# Reading an antibody interface with a glutathione transferase

The target is a glutathione transferase from the NPAAA clade, possibly just one domain of it. Its site is largely helical and includes a short proline-containing loop. The binder is an antibody Fv.

Target sequence: MSLQLVLLIKNIVGVSWKSVFTVDEKEREKNVAETYEGLQFLENEIKEKKFFGGEELGLVDITAVYVAYWIPLVQEIAGLELLTTEKFPNLYRWTQEFVNHPIVKESLPPRDPVFAFFKGRYEGLLASK

Starting Fv: VH: EVQLVESGGGLVQPGRSLRLSCTASGFKFSSNFISWVRQAPGKGLEWVAEIYTKPTNYHTEYAESVKGRFTISRDDSKSIVYLQMNSLRTEDTALYYCTREEGYFDPDGIDFNFYLDVWGKGTTVTVSS VL: DIQMTQSPSSVSASVGDRVTITCRASQSISKWLNWYQQKPGKAPKLLIYAADKLQSGVPSRFSGSGSGTDFTLTISSLQPEDFASYFCQQTWQYPYTFGGGTKVEME

In silico complex, binder last:
Amino acid sequence: MSLQLVLLIKNIVGVSWKSVFTVDEKEREKNVAETYEGLQFLENEIKEKKFFGGEELGLVDITAVYVAYWIPLVQEIAGLELLTTEKFPNLYRWTQEFVNHPIVKESLPPRDPVFAFFKGRYEGLLASK
Amino acid sequence: EVQLVESGGGLVQPGRSLRLSCTASGFKFSSNFISWVRQAPGKGLEWVAEIYTKPTNYHTEYAESVKGRFTISRDDSKSIVYLQMNSLRTEDTALYYCTREEGYFDPDGIDFNFYLDVWGKGTTVTVSS
Amino acid sequence: DIQMTQSPSSVSASVGDRVTITCRASQSISKWLNWYQQKPGKAPKLLIYAADKLQSGVPSRFSGSGSGTDFTLTISSLQPEDFASYFCQQTWQYPYTFGGGTKVEME
């Protein structure tokens, strides 16, 4: 269970980034759809729980930092609707509680330089099209 | 050939100002973050400041030791980065390097990091009474 | 601020020796760790980025390893041109801090 969920989490982030850097619209839609499928699985798993570990952070929550950190960046960079309150209300709530957890908040890299780097590269990609 | 060439160093008294320039060639300057790193005589390396690209309205970051006194800016049309140094102190005495910042990203592995892949030869700033 | 503790501060070695330099971060920085070489009177030169990725043009005798807080730069068989100072750097959080350096000098 935990290992398989860890592999799912990494795949979600990976295909979400493919949706940013793919210029072919059909392939982009495929990557977006695969991202939704993975997020839906996580939504079902976090439903009625504070964290994936229950009332406290567990191993799955620590691994899922990739979702909480990267997916919001991906959607803002590319103007996509991926992880939103409307589509994934429980997972969205979890991302907000997770990133604001005292231990996690101090352990995340600054968002702004990473966003700025990828936004610049994304706009460069669009200009070359 | 990719190059960064610093200029504008010199001997100044404490409290005075100096402006360093860094001229870039051989790459698409407007797509890269640029940093200043300094090295006091016989000492290690200290990151000083960096400037982002146009999509973030050229956001800047500073080391605490220089914040409020130094200003980094850029002119993409001339491929130049500037470091305006005000209220200079003796501890600002150093060799100042201009550096190009790059980002490593593997979308399949979700690995990332920033690194400084091109360095100029530096320009010397000496602050003494 | 993230402190980068580099050791040893110097090492005396001979051509052909295996040299190992360590760098410890005061908190986890994942793999956001770079290694630079600086020869006397020259600018630093990037060797390793992302903890273990070799920069283009850098000889394969250089390697990096580690993740989290503990990192290692290894020179498998020291060459005459490798006598220099080596610095690690983290880019996980501002300010981007460097280690204090390791001077590799001829025995």

The site includes K10, V13, W17, Y66, W70 and much of the stretch from K105 to E123. Target residues have no prefix, while H: and L: mark the binder's heavy and light chains, each numbered sequentially rather than by an antibody scheme. All structures and effects on binding are computed estimates that no experiment has tested. Each mutant is compared with the parent, the best design so far.

## 1. H:F105→L / L:W92→I

H:F105, in CDR-H3, rests against W17 and F118. L:W92, in CDR-L3, covers P109 and hydrogen-bonds to the S107 backbone.

Predicted binding is reduced, so the parent stays. The pose shifts: H:L105 meets W17 and W70, L:I92 only grazes P110, and neighboring light-chain contacts with E106 and P113 disappear. New heavy-chain contacts apparently cannot offset this lost hold around the target's loop.

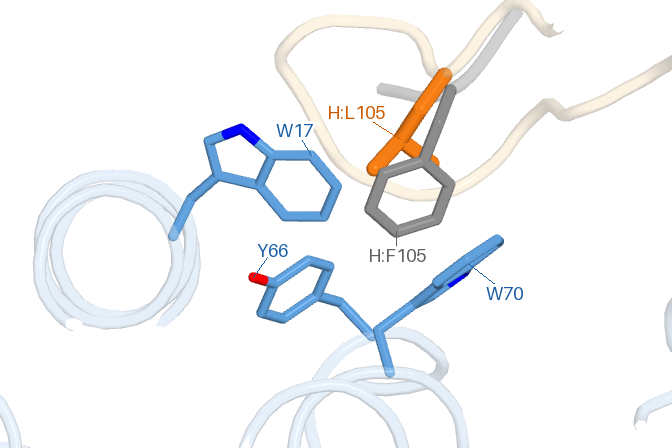
H:F105→L near W17, Y66 and W70, with the old binder overlaid on the new pose (old side chain gray, new orange, target residues blue). Each close-up shows one of several predicted models, with close polar atoms joined by dashes; some don't hold up in repeat predictions, and the text doesn't count them.

## 2. H:P55→N / H:F114→L

H:P55, in CDR-H2, skims K119, G120 and E123. H:F114, in CDR-H3, lies against P113, V114 and F117.

This mutant is a poorer predicted binder and is set aside. H:N55 settles against K119 and E123, but H:L114 retains only F117. Leucine probably covers this nonpolar patch less fully than a ring does.

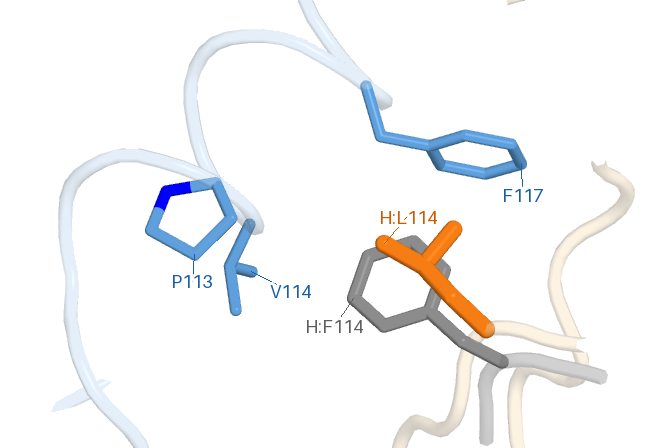
H:F114→L beside P113, V114 and F117.

## 3. H:F114→L / L:Q93→M

H:F114 spans P113, V114 and F117, while L:Q93, in CDR-L3, hydrogen-bonds to the E106 backbone.

The pair is predicted to be severely damaging and is dropped. No reliable pose emerges, so new contacts cannot be assigned. Disturbing both chains together may compound the cost of removing the ring.

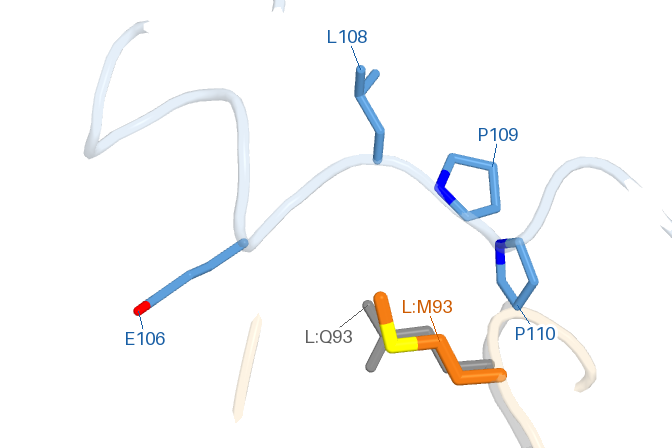
L:Q93→M near E106, L108, P109 and P110.

## 4. H:G103→Q / H:I110→S

Both positions lie in CDR-H3, where H:G103 brushes F117 and H:I110 sits against K10, V13 and Y66.

Predicted binding is greatly reduced, and the parent stands. The Fv cannot be placed with confidence. Serine is probably too small and polar for this surface, though replacing glycine could also strain the loop.

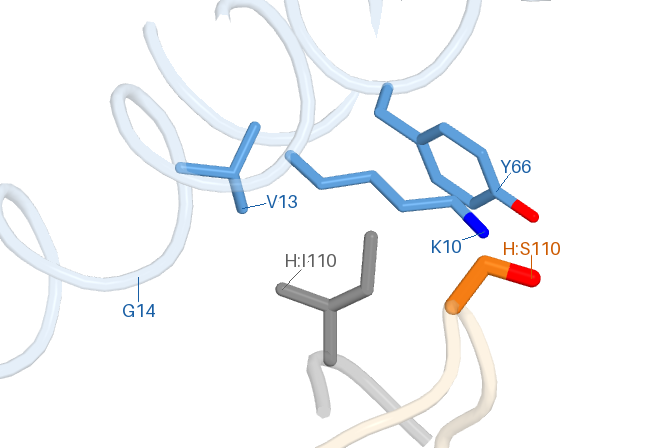
H:I110→S overlaid on the parent's pose, near K10, V13, G14 and Y66.

## 5. H:F33→W / H:I110→F

H:F33, in CDR-H1, contacts A116 and F117, and H:I110 contacts K10, V13 and Y66.

The mutant is a better predicted binder and becomes the parent. H:W33 now also reaches P113, while H:F110 keeps the isoleucine's partners. Elsewhere H:F105 gains W70 and L:W32 gains P110, although the light-chain hydrogen bonds to E106 and S107 are lost. Broader nonpolar coverage plausibly outweighs those bonds, but neither mutation can be credited alone.

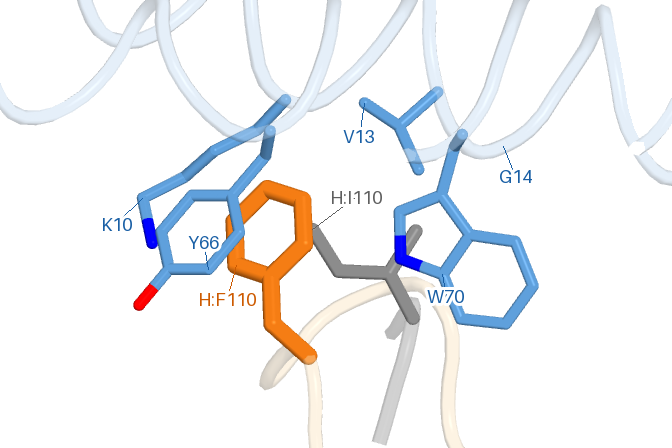
H:I110→F among K10, V13, G14, Y66 and W70.

## 6. H:W33→P / H:F112→I

H:W33 covers P113, A116 and F117. H:F112, in CDR-H3, leans on V114 and F118.

These mutations are predicted to be highly damaging and are discarded. Without a dependable pose, the reason is conjecture: two aromatic surfaces are gone, and proline may distort CDR-H1.

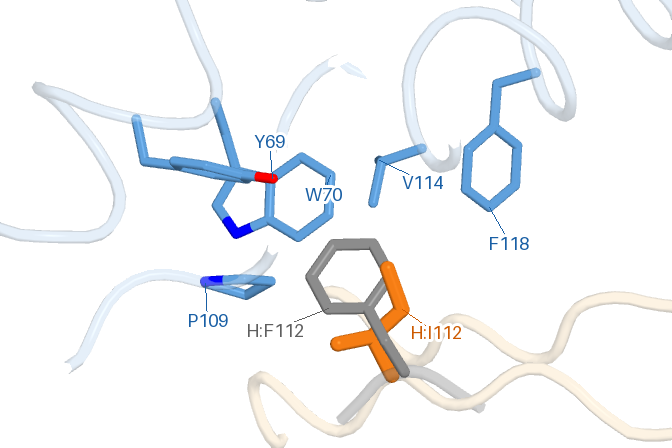
H:F112→I near W70, P109, V114 and F118.

## 7. H:I34→M / H:G109→T / H:F114→L

H:I34, in CDR-H1, and H:G109, in CDR-H3, make no consistent target contact. H:F114 touches P113 and F117.

Predicted binding is reduced, leaving the parent in place. H:T109 forms a backbone hydrogen bond with Y66, but H:L114 loses P113 and H:F110 loses K10. The recurring leucine is the likeliest cause, though it is not isolated.

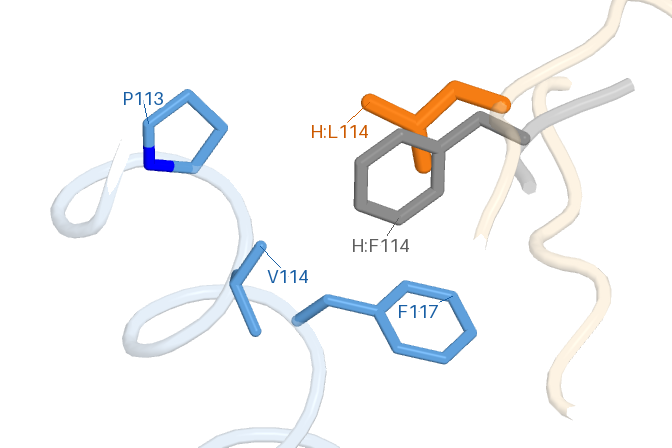
H:F114→L with P113, V114 and F117.

## 8. H:T53→S / H:E102→D / H:F114→L

H:T53, in CDR-H2, grazes G120. In CDR-H3, H:E102 forms a salt bridge with R121, and H:F114 meets P113 and F117.

The result is a poorer predicted binder, which is not kept. H:S53 has no lasting contact, H:D102 preserves the salt bridge, and H:G103 adds a backbone hydrogen bond to R121. However, H:L114 again misses P113, and L:W32 loses P110. An extra polar contact seems not to repay the lost packing.

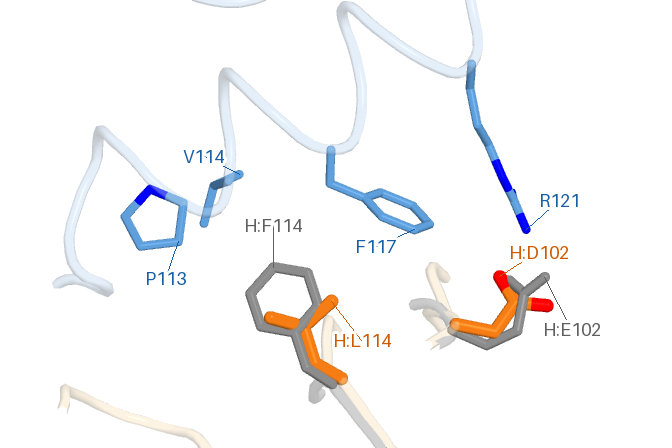
H:F114→L / H:E102→D with P113, V114, F117 and R121.

## 9. H:P55→A / H:P107→E

H:P55 lies against G120 and E123, while H:P107, in CDR-H3, lightly touches V13 and G14.

The pair is predicted to be advantageous, and both mutations carry forward. H:A55 contacts K119 and E123, and H:E107 has no regular partner. These contacts do not explain the gain; removing prolines may let the loops settle more comfortably.

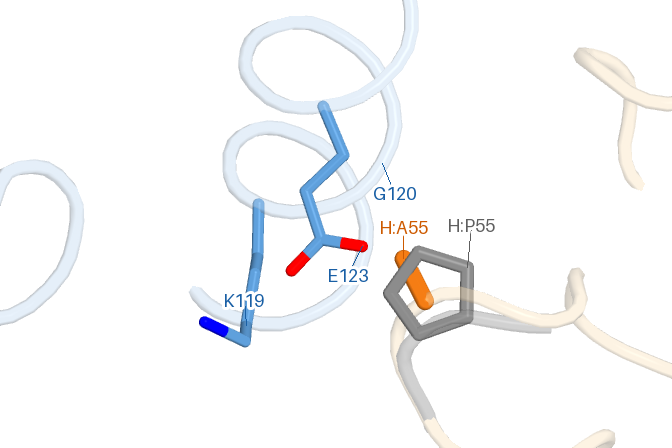
H:P55→A beside K119, G120 and E123.

## 10. H:Y52→F / H:F114→E

H:Y52, in CDR-H2, rests on A116, and H:F114 on P113 and F117.

This is a far poorer predicted binder, so the parent remains. The model yields no trustworthy pose. Placing a charge against a nonpolar patch is probably costlier than removing the tyrosine hydroxyl, although the effects cannot be separated.

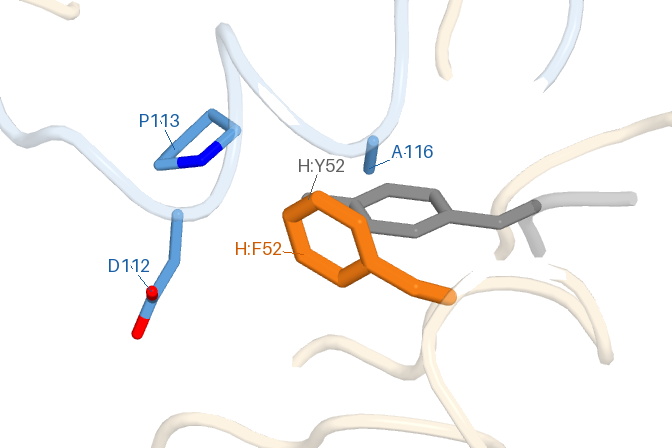
H:Y52→F near D112, P113 and A116.

## 11. H:W33→L / H:F112→M

H:W33 spans P113, A116 and F117, while H:F112 contacts F117 and F118.

Predicted binding is sharply reduced, and neither mutation is kept. H:M112 still reaches V114, F117 and F118, but H:L33 loses steady contact with the target, and the H:E102 salt bridge disappears. This points toward a need for a large ring at H:33, without clearing the methionine.

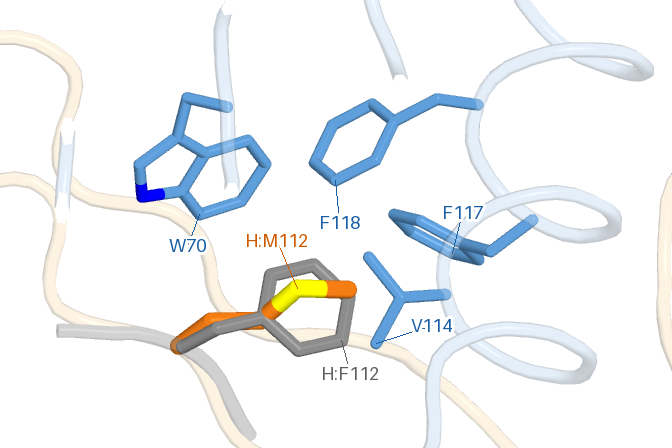
H:F112→M among W70, V114, F117 and F118.

## 12. H:N32→F / H:F105→L

H:N32, in CDR-H1, has no stable target contact. H:F105 nestles against W17, W70 and F118.

The pair is predicted to be tolerated, with essentially no change, and the parent is retained. H:F32 just brushes R121, and H:L105 keeps the same aromatic partners. Leucine therefore seems adequate here, which suggests that L:W92→I was the greater liability in mutant 1.

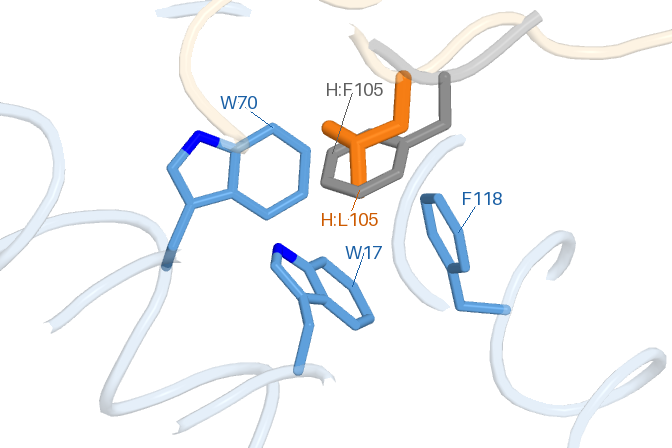
H:F105→L against W17, W70 and F118.

## 13. H:G109→T / L:Q93→R / L:Y96→K

H:G109 skims Y66. In this parent, neither L:Q93 nor L:Y96, both in CDR-L3, consistently touches the target.

Predicted binding is improved, making this mutant the parent. L:R93 hydrogen-bonds to the L108 backbone, H:T109 only grazes Y66, and L:K96 finds no steady partner. Arginine is a long hydrogen-bond donor suited to reaching backbone carbonyls, so it may contribute, though the credit belongs to the set.

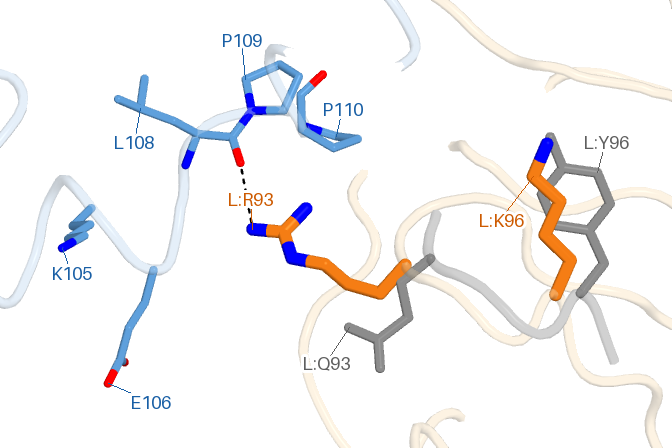
L:Q93→R / L:Y96→K near K105, E106, L108, P109 and P110.

## 14. H:F114→M / L:W92→M

H:F114 contacts P113 and F117, and L:W92 lies along S107, L108 and P109.

The mutations are predicted to be damaging and are left behind. H:M114 holds only F117, L:M92 moves to P110, and L:Y94 loses P113. Flexible methionines apparently cannot reproduce the broad faces that rings offer to prolines.

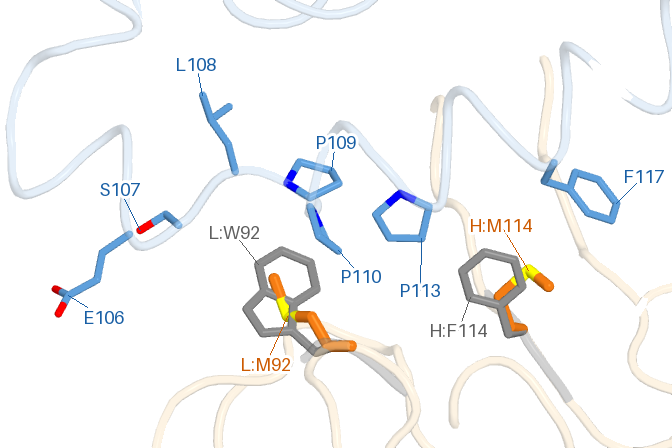
L:W92→M / H:F114→M with the stretch from E106 to P110, plus P113 and F117.

## 15. H:A55→H / H:E102→I / H:F105→T

H:A55 touches K119 and E123, H:E102 now merely brushes F117, and H:F105 meets W17, W70 and F118.

The mutant is a poorer predicted binder, and the parent stays. H:H55 hydrogen-bonds to the A116 and G120 backbones, but H:I102 has no persistent contact, H:T105 loses W70, and H:F110 trades K10 and Y66 for W17. Threonine may be too small and polar to support CDR-H3 packing as phenylalanine or leucine does.

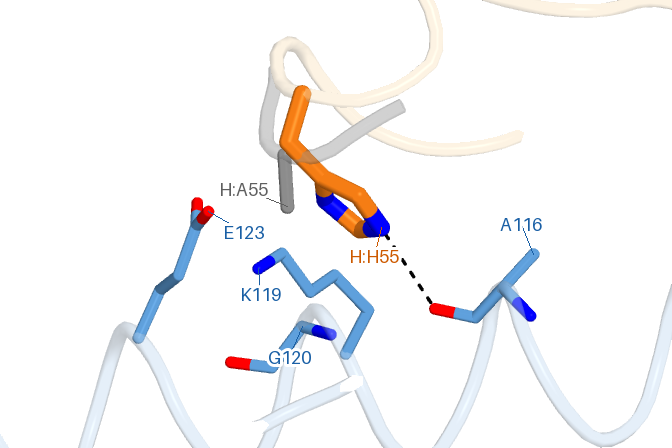
H:A55→H beside A116, K119, G120 and E123.

## What this target wants from a binder

The best design is mutant 13, a far better predicted binder than the start, with a confidently modeled interface. It carries H:F33→W / H:P55→A / H:P107→E / H:G109→T / H:I110→F / L:Q93→R / L:Y96→K.

Final Fv: VH: EVQLVESGGGLVQPGRSLRLSCTASGFKFSSNWISWVRQAPGKGLEWVAEIYTKATNYHTEYAESVKGRFTISRDDSKSIVYLQMNSLRTEDTALYYCTREEGYFDEDTFDFNFYLDVWGKGTTVTVSS VL: DIQMTQSPSSVSASVGDRVTITCRASQSISKWLNWYQQKPGKAPKLLIYAADKLQSGVPSRFSGSGSGTDFTLTISSLQPEDFASYFCQQTWRYPKTFGGGTKVEME

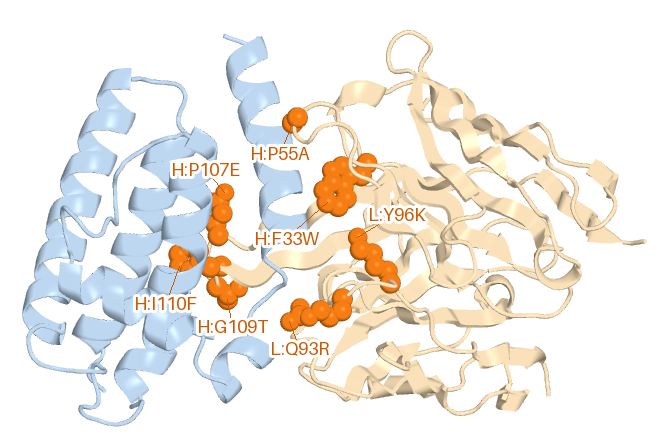
The final complex, with the target pale blue, the binder pale orange and side chains that differ from the start as orange spheres.

The predictions favor broad aromatic coverage. H:W33 and H:F114 share P113 and F117, H:F112 covers V114, F117 and F118, H:F110 lies against K10, V13 and Y66, and L:W92 follows S107 to P109. H:105 appears to need a sizable hydrophobic side chain, either phenylalanine or leucine. At the margins, the favored combinations replace the prolines at H:55 and H:107 with alanine and glutamate, and place arginine at L:93.

Because mutations always come in groups, these preferences remain inferences. The predictions argue against giving up the rings at H:33, H:112, H:114 or L:92, against small polar residues at H:105 or H:110, and against a negative charge at H:114. They also disfavor trading nonpolar packing for extra hydrogen bonds.